Student: The target is corrinoid adenosyltransferase, with this sequence: MKIYTRTGDDGTTGLLGAGRVSKAEPRVEAYGSVDELNALLGLVRVADTGRAFEAVVTAAQECLFTLGARLAASGPEMLARLAPLEERDIEALEREIDRLDGTLPPLTQFVLPGGSALAAQLHHARTVCRRAERRVVALSGVSSAEPIVVRYLNRLADLLFVMARAANQSAGVSDTPWTPRPRS

The starting minibinder is: GKSREELEAQLEFLEINLGKVRTRAKDAYQVWKKDPNGPKGKEREEMLKVLDKKEKRLEKMIKEVEEKLAQ

Predicted structure:
């Protein structure tokens, strides 16, 4: 069965086993966003010259590769052949969040993304991670979008935020609070 | 002191983070419930303790901001 039709100026592409589908197809958008996020984590590792986050970011890249392959899979038979994402992968993110939170002063307001070069890269990756999460949520009702994938991406975005704070602290740079514009 | 706009932004930030803590607590409880006495049971109990402290701290800060906004 053809899931999608061609769009006007040939916005279609081929998928394994599914025939031609649109490049804007939600599954293509979802795994493309995960791939982009994974590439951004590569830039984070370059900016992390002290390798403060090397192990946790590399582990996240491995998980993102796994969930990207699962998003690209064309059906349940292909999914059964791929490694699953597991609860322990989310727990690893949560342990690191709590560890880093324990080293940081309490935060009571929004901050502007930026600071050190590493923190800026982490904030960029955080926003792409949030977009990837939205793309995966958009798969509901179209394919077998796994709830654990949404939870993983949600928690990864939280980790990237706290890592950006930790990166600024290590660099001796303060997070910049956002001050809303006063109403006259 | 903080402007009304600053207090409103602070309240929004705190409420977002309270929601995150509550979601993590709900998820941790569901995992703990499946095997409370297993090797991971103690770890999840410790997570729930940490999250409970965070929740109570956030609730206190929210009340303080709400009181300032009521003035």
């Amino acid at each position: 069965m053809k899931i999608y039709t061609r769009t006007g100026d040939d916005g279609t592409t081929g998928l394994l086993g599914a025939g031609r589908v649109s490049k804007a197809e939600p599954r293509v958008e979802a795994y493309g966003s995960v791939d982009e996020l994974n590439a951004l984590l590569g830039l984070v590792r370059v900016a992390d010259t002290g390798r403060a986050f090397e192990a946790v970011v590399t582990a996240a890249q491995e998980c993102l590769f796994t969930l990207g392959a699962r998003l690209a899979a064309s059906g349940p038979e292909m999914l059964a052949r791929l490694a699953p994402l597991e609860e322990r992968d989310i727990e690893a993110l949560e342990r690191e969040i709590d560890r880093l939170d324990g080293t940081l002063p309490p935060l009571t307001q929004f901050v502007l993304p930026g600071g050190s070069a590493l923190a800026a890269q982490l904030h960029h990756a955080r926003t792409v991670c949030r977009r990837a999460e939205r793309r995966v949520v958009a798969l509901s009702g179209v394919s077998s979008a796994e709830p654990i994938v949404v939870r993983y991406l949600n928690r990864l975005a939280d980790l990237l935020f706290v890592m950006a704070r930790a990166a600024n602290q290590s660099a001796g740079v303060s997070d910049t609070p956002w001050t809303p514009r006063p109403r006259s | 002191g903080k402007s009304r706009e600053e207090l409103e932004a602070q309240l929004e930030f705190l409420e977002i983070n309270l929601g995150k803590v509550r979601t993590r607590a709900k998820d941790a409880y569901q995992v703990w419930k499946k095997d409370p006495n297993g090797p991971k049971g103690k770890e999840r109990e410790e997570m729930l303790k940490v999250l409970d402290k965070k929740e109570k701290r956030l609730e206190k800060m929210i009340k303080e901001v709400e009181e300032k906004l009521a003035q």

Tutor: All structures and binding effects discussed here are computed predictions, not experimental measurements.

Student: The first round is Phe13→Asn. In the binder's first helix, Phe13 rests against the target's loop residues Leu107, Thr108, Gln109 and Phe110. What happens?

Tutor: It is predicted to be very harmful, and the starting design remains our reference. The binder can no longer be placed reliably on the target, probably because a small polar side chain cannot replace the ring's broad packing surface.

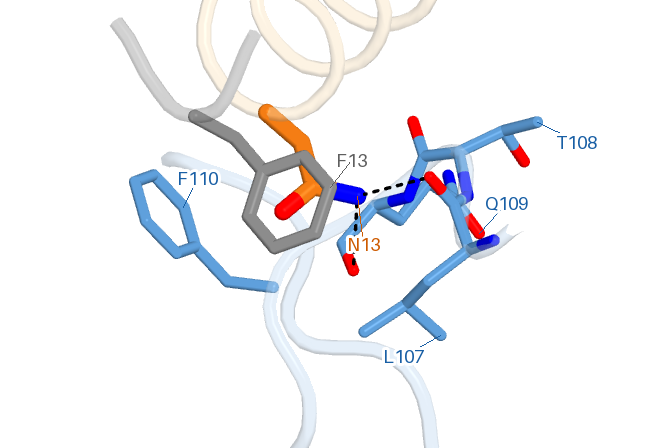
Phe13→Asn beside target residues Leu107 to Phe110, with the old side chain gray, the new one orange and the target's residues blue. Here and below, any dashes link polar atoms that lie close in one sampled model; the discussion ignores those that don't recur across predictions.

Student: What about Ala28→Ser, in the same helix? The alanine has no consistent target contact.

Tutor: This is expected to enhance affinity, and it becomes the reference. Ser28 only grazes the target's Glu94, while binder Glu43 loses an unfavorable approach to target Glu91. Neither change clearly explains the gain.

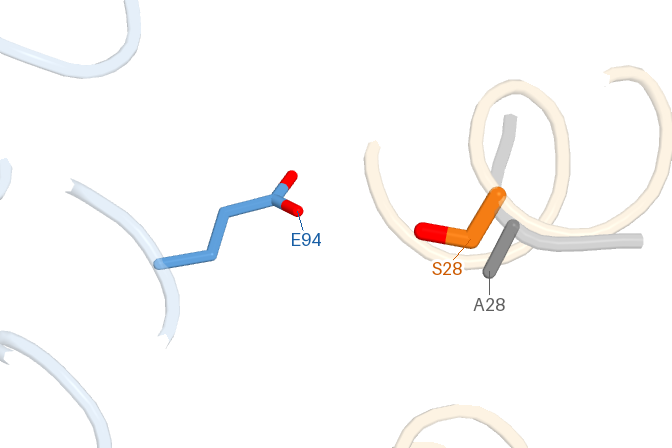
Ala28→Ser with the target's Glu94.

Student: In the second helix, Lys40 forms a salt bridge with the target's Glu91. How does Lys40→Phe fare?

Tutor: It is predicted to stabilize the complex and is carried forward. Phe40 lies against target Arg88, which also gains a salt bridge with binder Glu43. Aromatic rings pair well with arginine, and removing the lysine's positive charge may make Arg88 easier to approach.

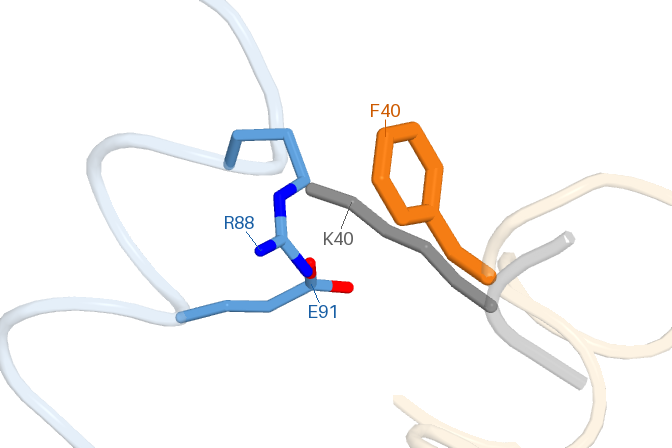
Lys40→Phe with the target's Arg88 and Glu91.

Student: And Met47→Arg, where the second-helix methionine leans on the target's Glu94?

Tutor: Predicted affinity hardly moves, so the reference stands. Arg47 bridges to target Glu94 and Asp98 but sits near target Arg95, and binder Gln10 and Lys20 lose some contact. Gains and costs may cancel.

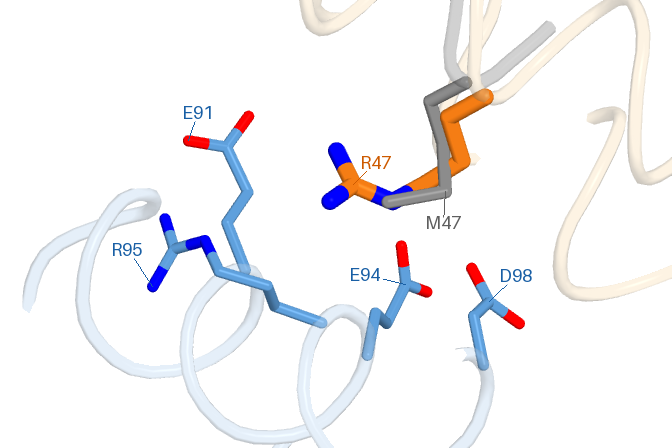
Met47→Arg with the target's Glu91, Glu94, Arg95 and Asp98.

Student: Next is Val31→Arg/Glu59→Lys. Val31, in the first helix, touches the target's Glu87; Glu59, in the second, has no lasting contact.

Tutor: The pair is predicted to be helpful, and both replacements join the reference. Arg31 lies along target Glu87 and Glu91 and forms salt bridges with Glu87 and Glu94, though it nears target Arg151 and Arg155. Lys59 makes no steady contact. Charge pairing with this acidic helix is a plausible reason, but neither replacement is tested alone.

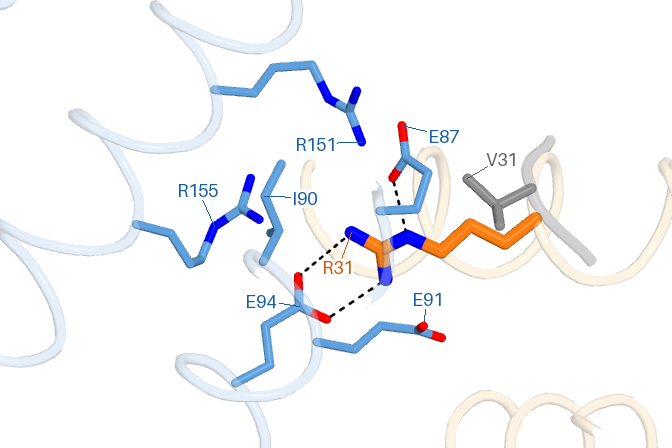
Val31→Arg with the target's Glu87, Ile90, Glu91, Glu94, Arg151 and Arg155.

Student: Leu14, in the first helix, just brushes the target's Thr108. What does Leu14→Ile do?

Tutor: It is predicted to be harmless, without improving on the reference. Ile14 loses that faint contact, which probably contributes little.

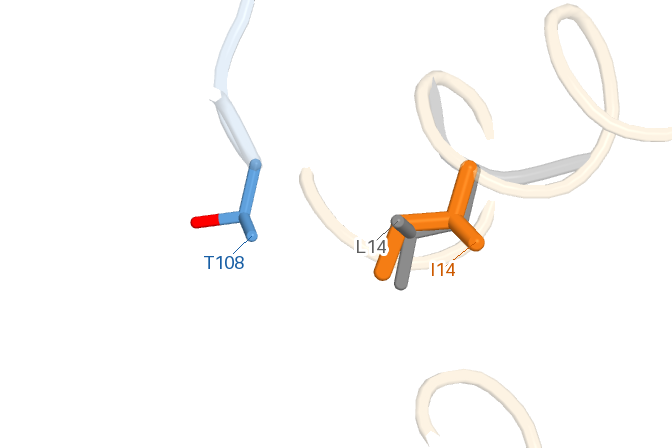
Leu14→Ile with the target's Thr108.

Student: How about Glu5→Gln? Early in the first helix, Glu5 meets the target's Pro180, Pro182 and Arg183, and hydrogen-bonds to the Arg183 backbone.

Tutor: Affinity is expected to stay about level, so Glu5 remains. Gln5 still touches Pro180 and Arg183, suggesting that the lost hydrogen bond and Pro182 contact are dispensable.

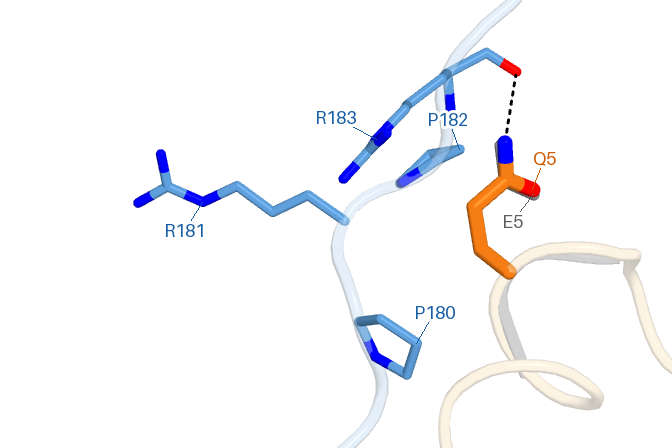
Glu5→Gln with the target's Pro180, Arg181, Pro182 and Arg183.

Student: Now Glu8→Trp/Arg44→His. Glu8, in the first helix, forms a salt bridge with target Arg183. Arg44, in the second, forms one with target Glu91 and sits near target Arg88.

Tutor: Together they are expected to reduce affinity, and neither is kept. Trp8 finds no steady partner, and His44 makes only a hydrogen bond to Glu91. Binder Arg24 also loses its bridge to target Glu94, and binder Arg31 and Phe40 lose packing. Weaker charge pairing may be responsible, but this round cannot separate the replacements.

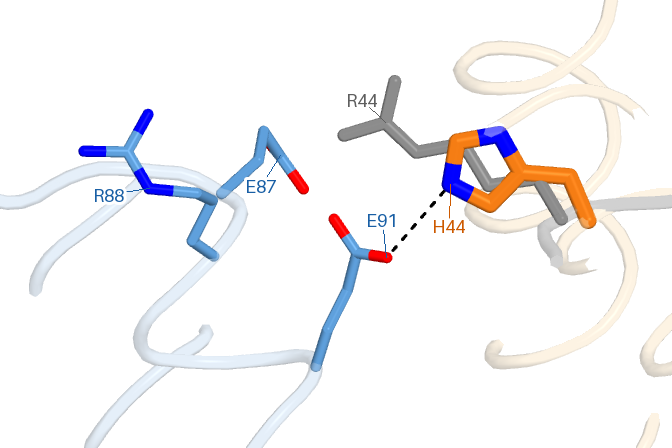
Arg44→His with the target's Glu87, Arg88 and Glu91.

Student: What of Val50→Ala, where the second-helix valine lightly touches the target's Asp98?

Tutor: The complex is predicted to be about as stable, and the reference is unchanged. Ala50 no longer reaches the target, and binder Glu43 loses its bridge to target Arg88. Both contacts appear to be expendable.

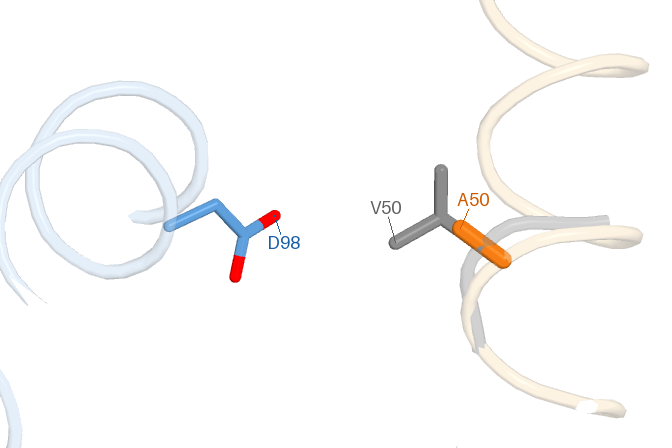
Val50→Ala with the target's Asp98.

Student: Suppose Glu8→Asp shortens the side chain that pairs with the target's Arg183?

Tutor: That is predicted to be harmless, though it is not adopted. Asp8 scarcely reaches Arg183, so the salt bridge seems to add little.

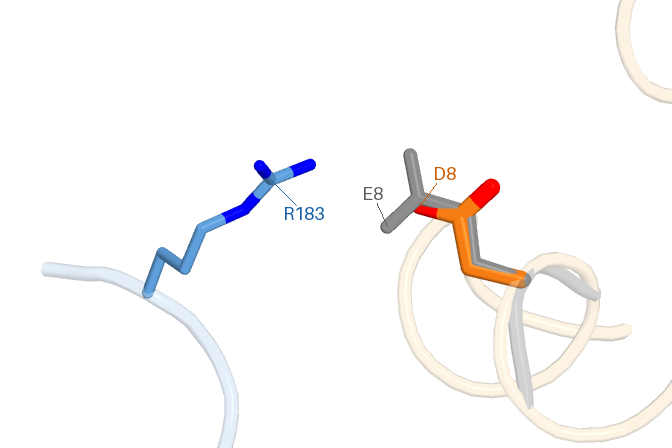
Glu8→Asp with the target's Arg183.

Student: And Arg44→Leu, at the position that bridges to target Glu91 beside target Arg88?

Tutor: It is predicted to destabilize the complex severely, so Arg44 stays. Leu44 makes only glancing contact with Glu91, and binder Glu43 loses its bridge to Arg88, although binder Arg31 picks up one to Glu91. This charged patch probably suits arginine far better than a nonpolar side chain. The histidine result fits that reading without proving it.

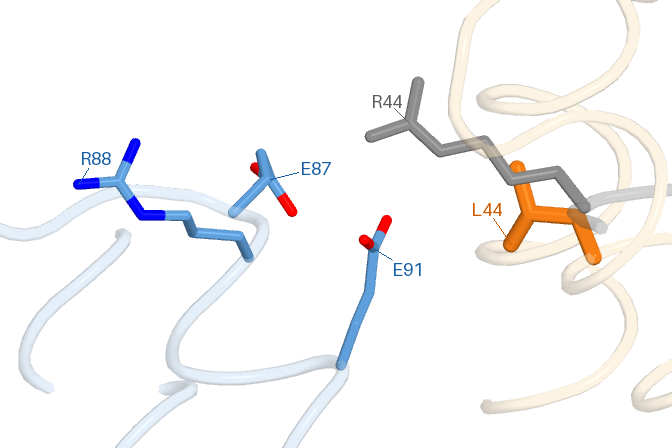
Arg44→Leu with the target's Glu87, Arg88 and Glu91.

Student: Glu8→Asn removes the charge facing the target's Arg183. Does that matter?

Tutor: Little change in affinity is expected, and we keep the reference. Asn8 has no regular target contact. Like aspartate, it suggests this bridge is optional, perhaps because Arg183 lies near the target's end, where chains are often mobile.

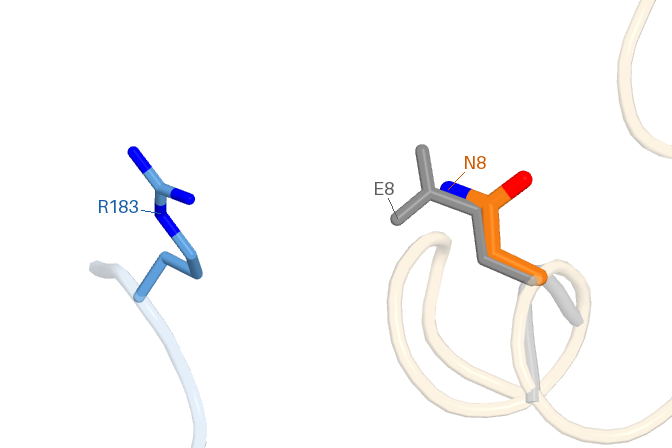
Glu8→Asn with the target's Arg183.

Student: Glu12, in the first helix, sits against the target's Phe110. What follows from Glu12→Trp?

Tutor: The predicted effect is neutral, so it is left out. Trp12 also rests on Phe110, while binder Glu6 loses contact with target Pro180. The larger ring apparently offers no net advantage.

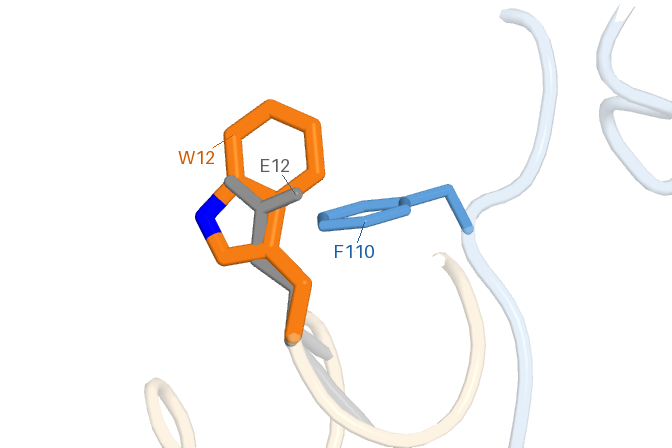
Glu12→Trp with the target's Phe110.

Student: Nearby, Gln10 hydrogen-bonds to the target's Thr108. What about Gln10→Arg?

Tutor: It is predicted to be harmless but no better, and Gln10 stays. Arg10 hydrogen-bonds to both Thr108 and target Gln109, while binder Glu8 loses its bridge. Either long polar side chain seems adequate for this loop.

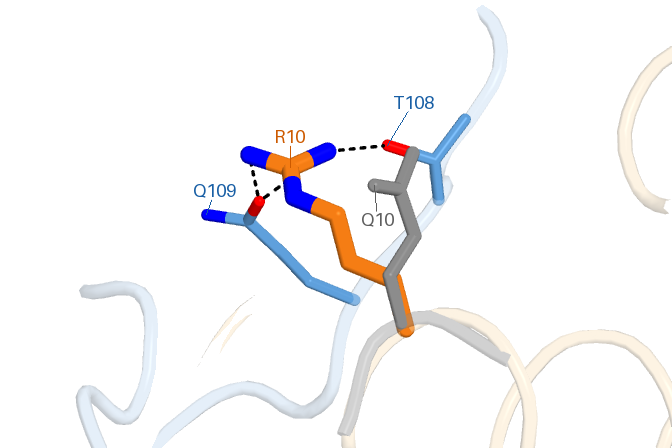
Gln10→Arg with the target's Thr108 and Gln109.

Student: How does Arg57→Met do? This second-helix arginine lies against the target's Pro106.

Tutor: Affinity is expected to be much the same, so the reference holds. Met57 loses the contact, while binder Met47 and Glu6 gain packing elsewhere, which may offset a small loss.

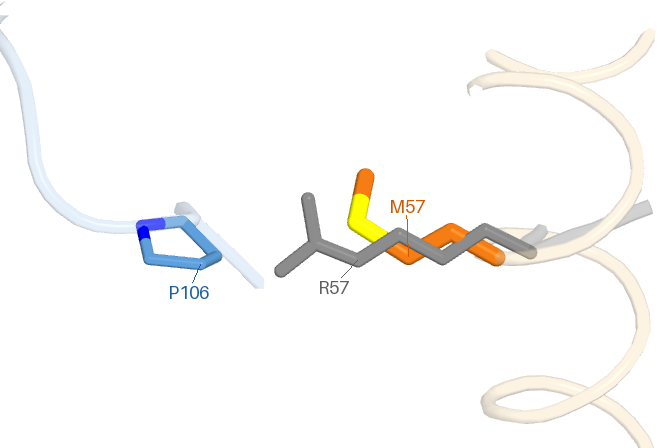
Arg57→Met with the target's Pro106.

Student: And Lys20→Trp? Midway along the first helix, Lys20 nestles against the target's Asp158 and forms a salt bridge with it.

Tutor: This is expected to reduce affinity sharply and is discarded. Trp20 only skims target Arg130 and Asp158. A bulky neutral ring cannot balance the aspartate's charge and probably fits poorly where a slender lysine reaches.

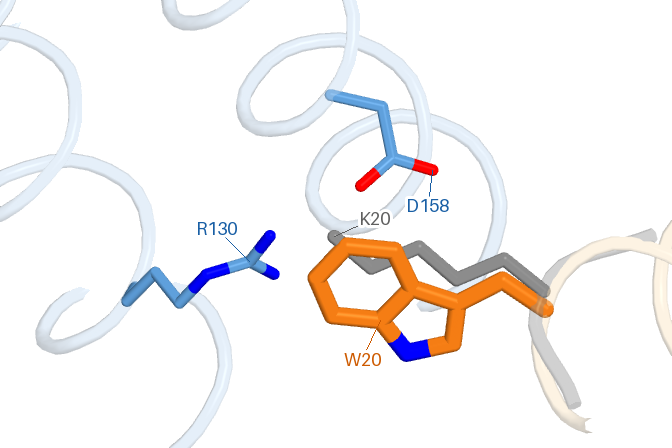
Lys20→Trp with the target's Arg130 and Asp158.

Student: Which design is best overall?

Tutor: The one carrying Ala28→Ser/Val31→Arg/Lys40→Phe/Glu59→Lys, which is predicted to bind far better than the starting design: GKSREELEAQLEFLEINLGKVRTRAKDSYQRWKKDPNGPFGKEREEMLKVLDKKEKRLKKMIKEVEEKLAQ

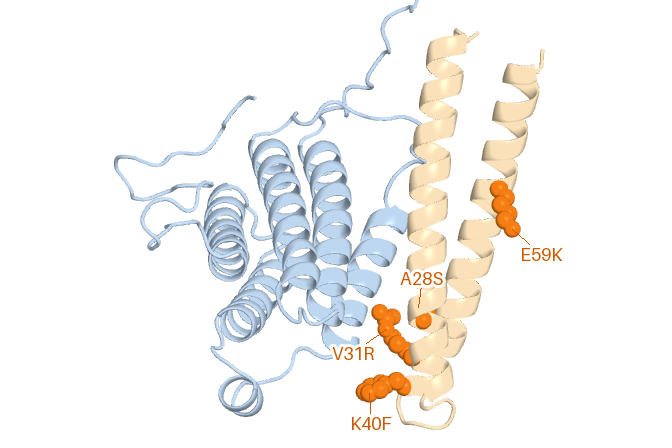
The whole final complex, with the target pale blue, the binder pale orange and side chains that differ from the start as orange spheres.

Student: So what does this target want from a binder?

Tutor: The predictions favor a large hydrophobic ring at binder position 13, against the target loop from Leu107 to Phe110. They also favor long positive side chains at 20 and 44, facing target Asp158 and Glu91. Avoid a small polar residue at 13, a bulky neutral one at 20 or a nonpolar one at 44.

Along the target's charged helix, they favor an aromatic ring at 40 beside Arg88, serine at 28 for unclear reasons, and arginine at 31, supported only together with Lys59. Binder Arg24, Asp27 and Lys54 also form modelled salt bridges, but their importance is untested.

Binder positions 5, 8, 10, 12, 14, 47, 50 and 57 tolerate the single replacements tried, with no predicted gain even where new contacts form.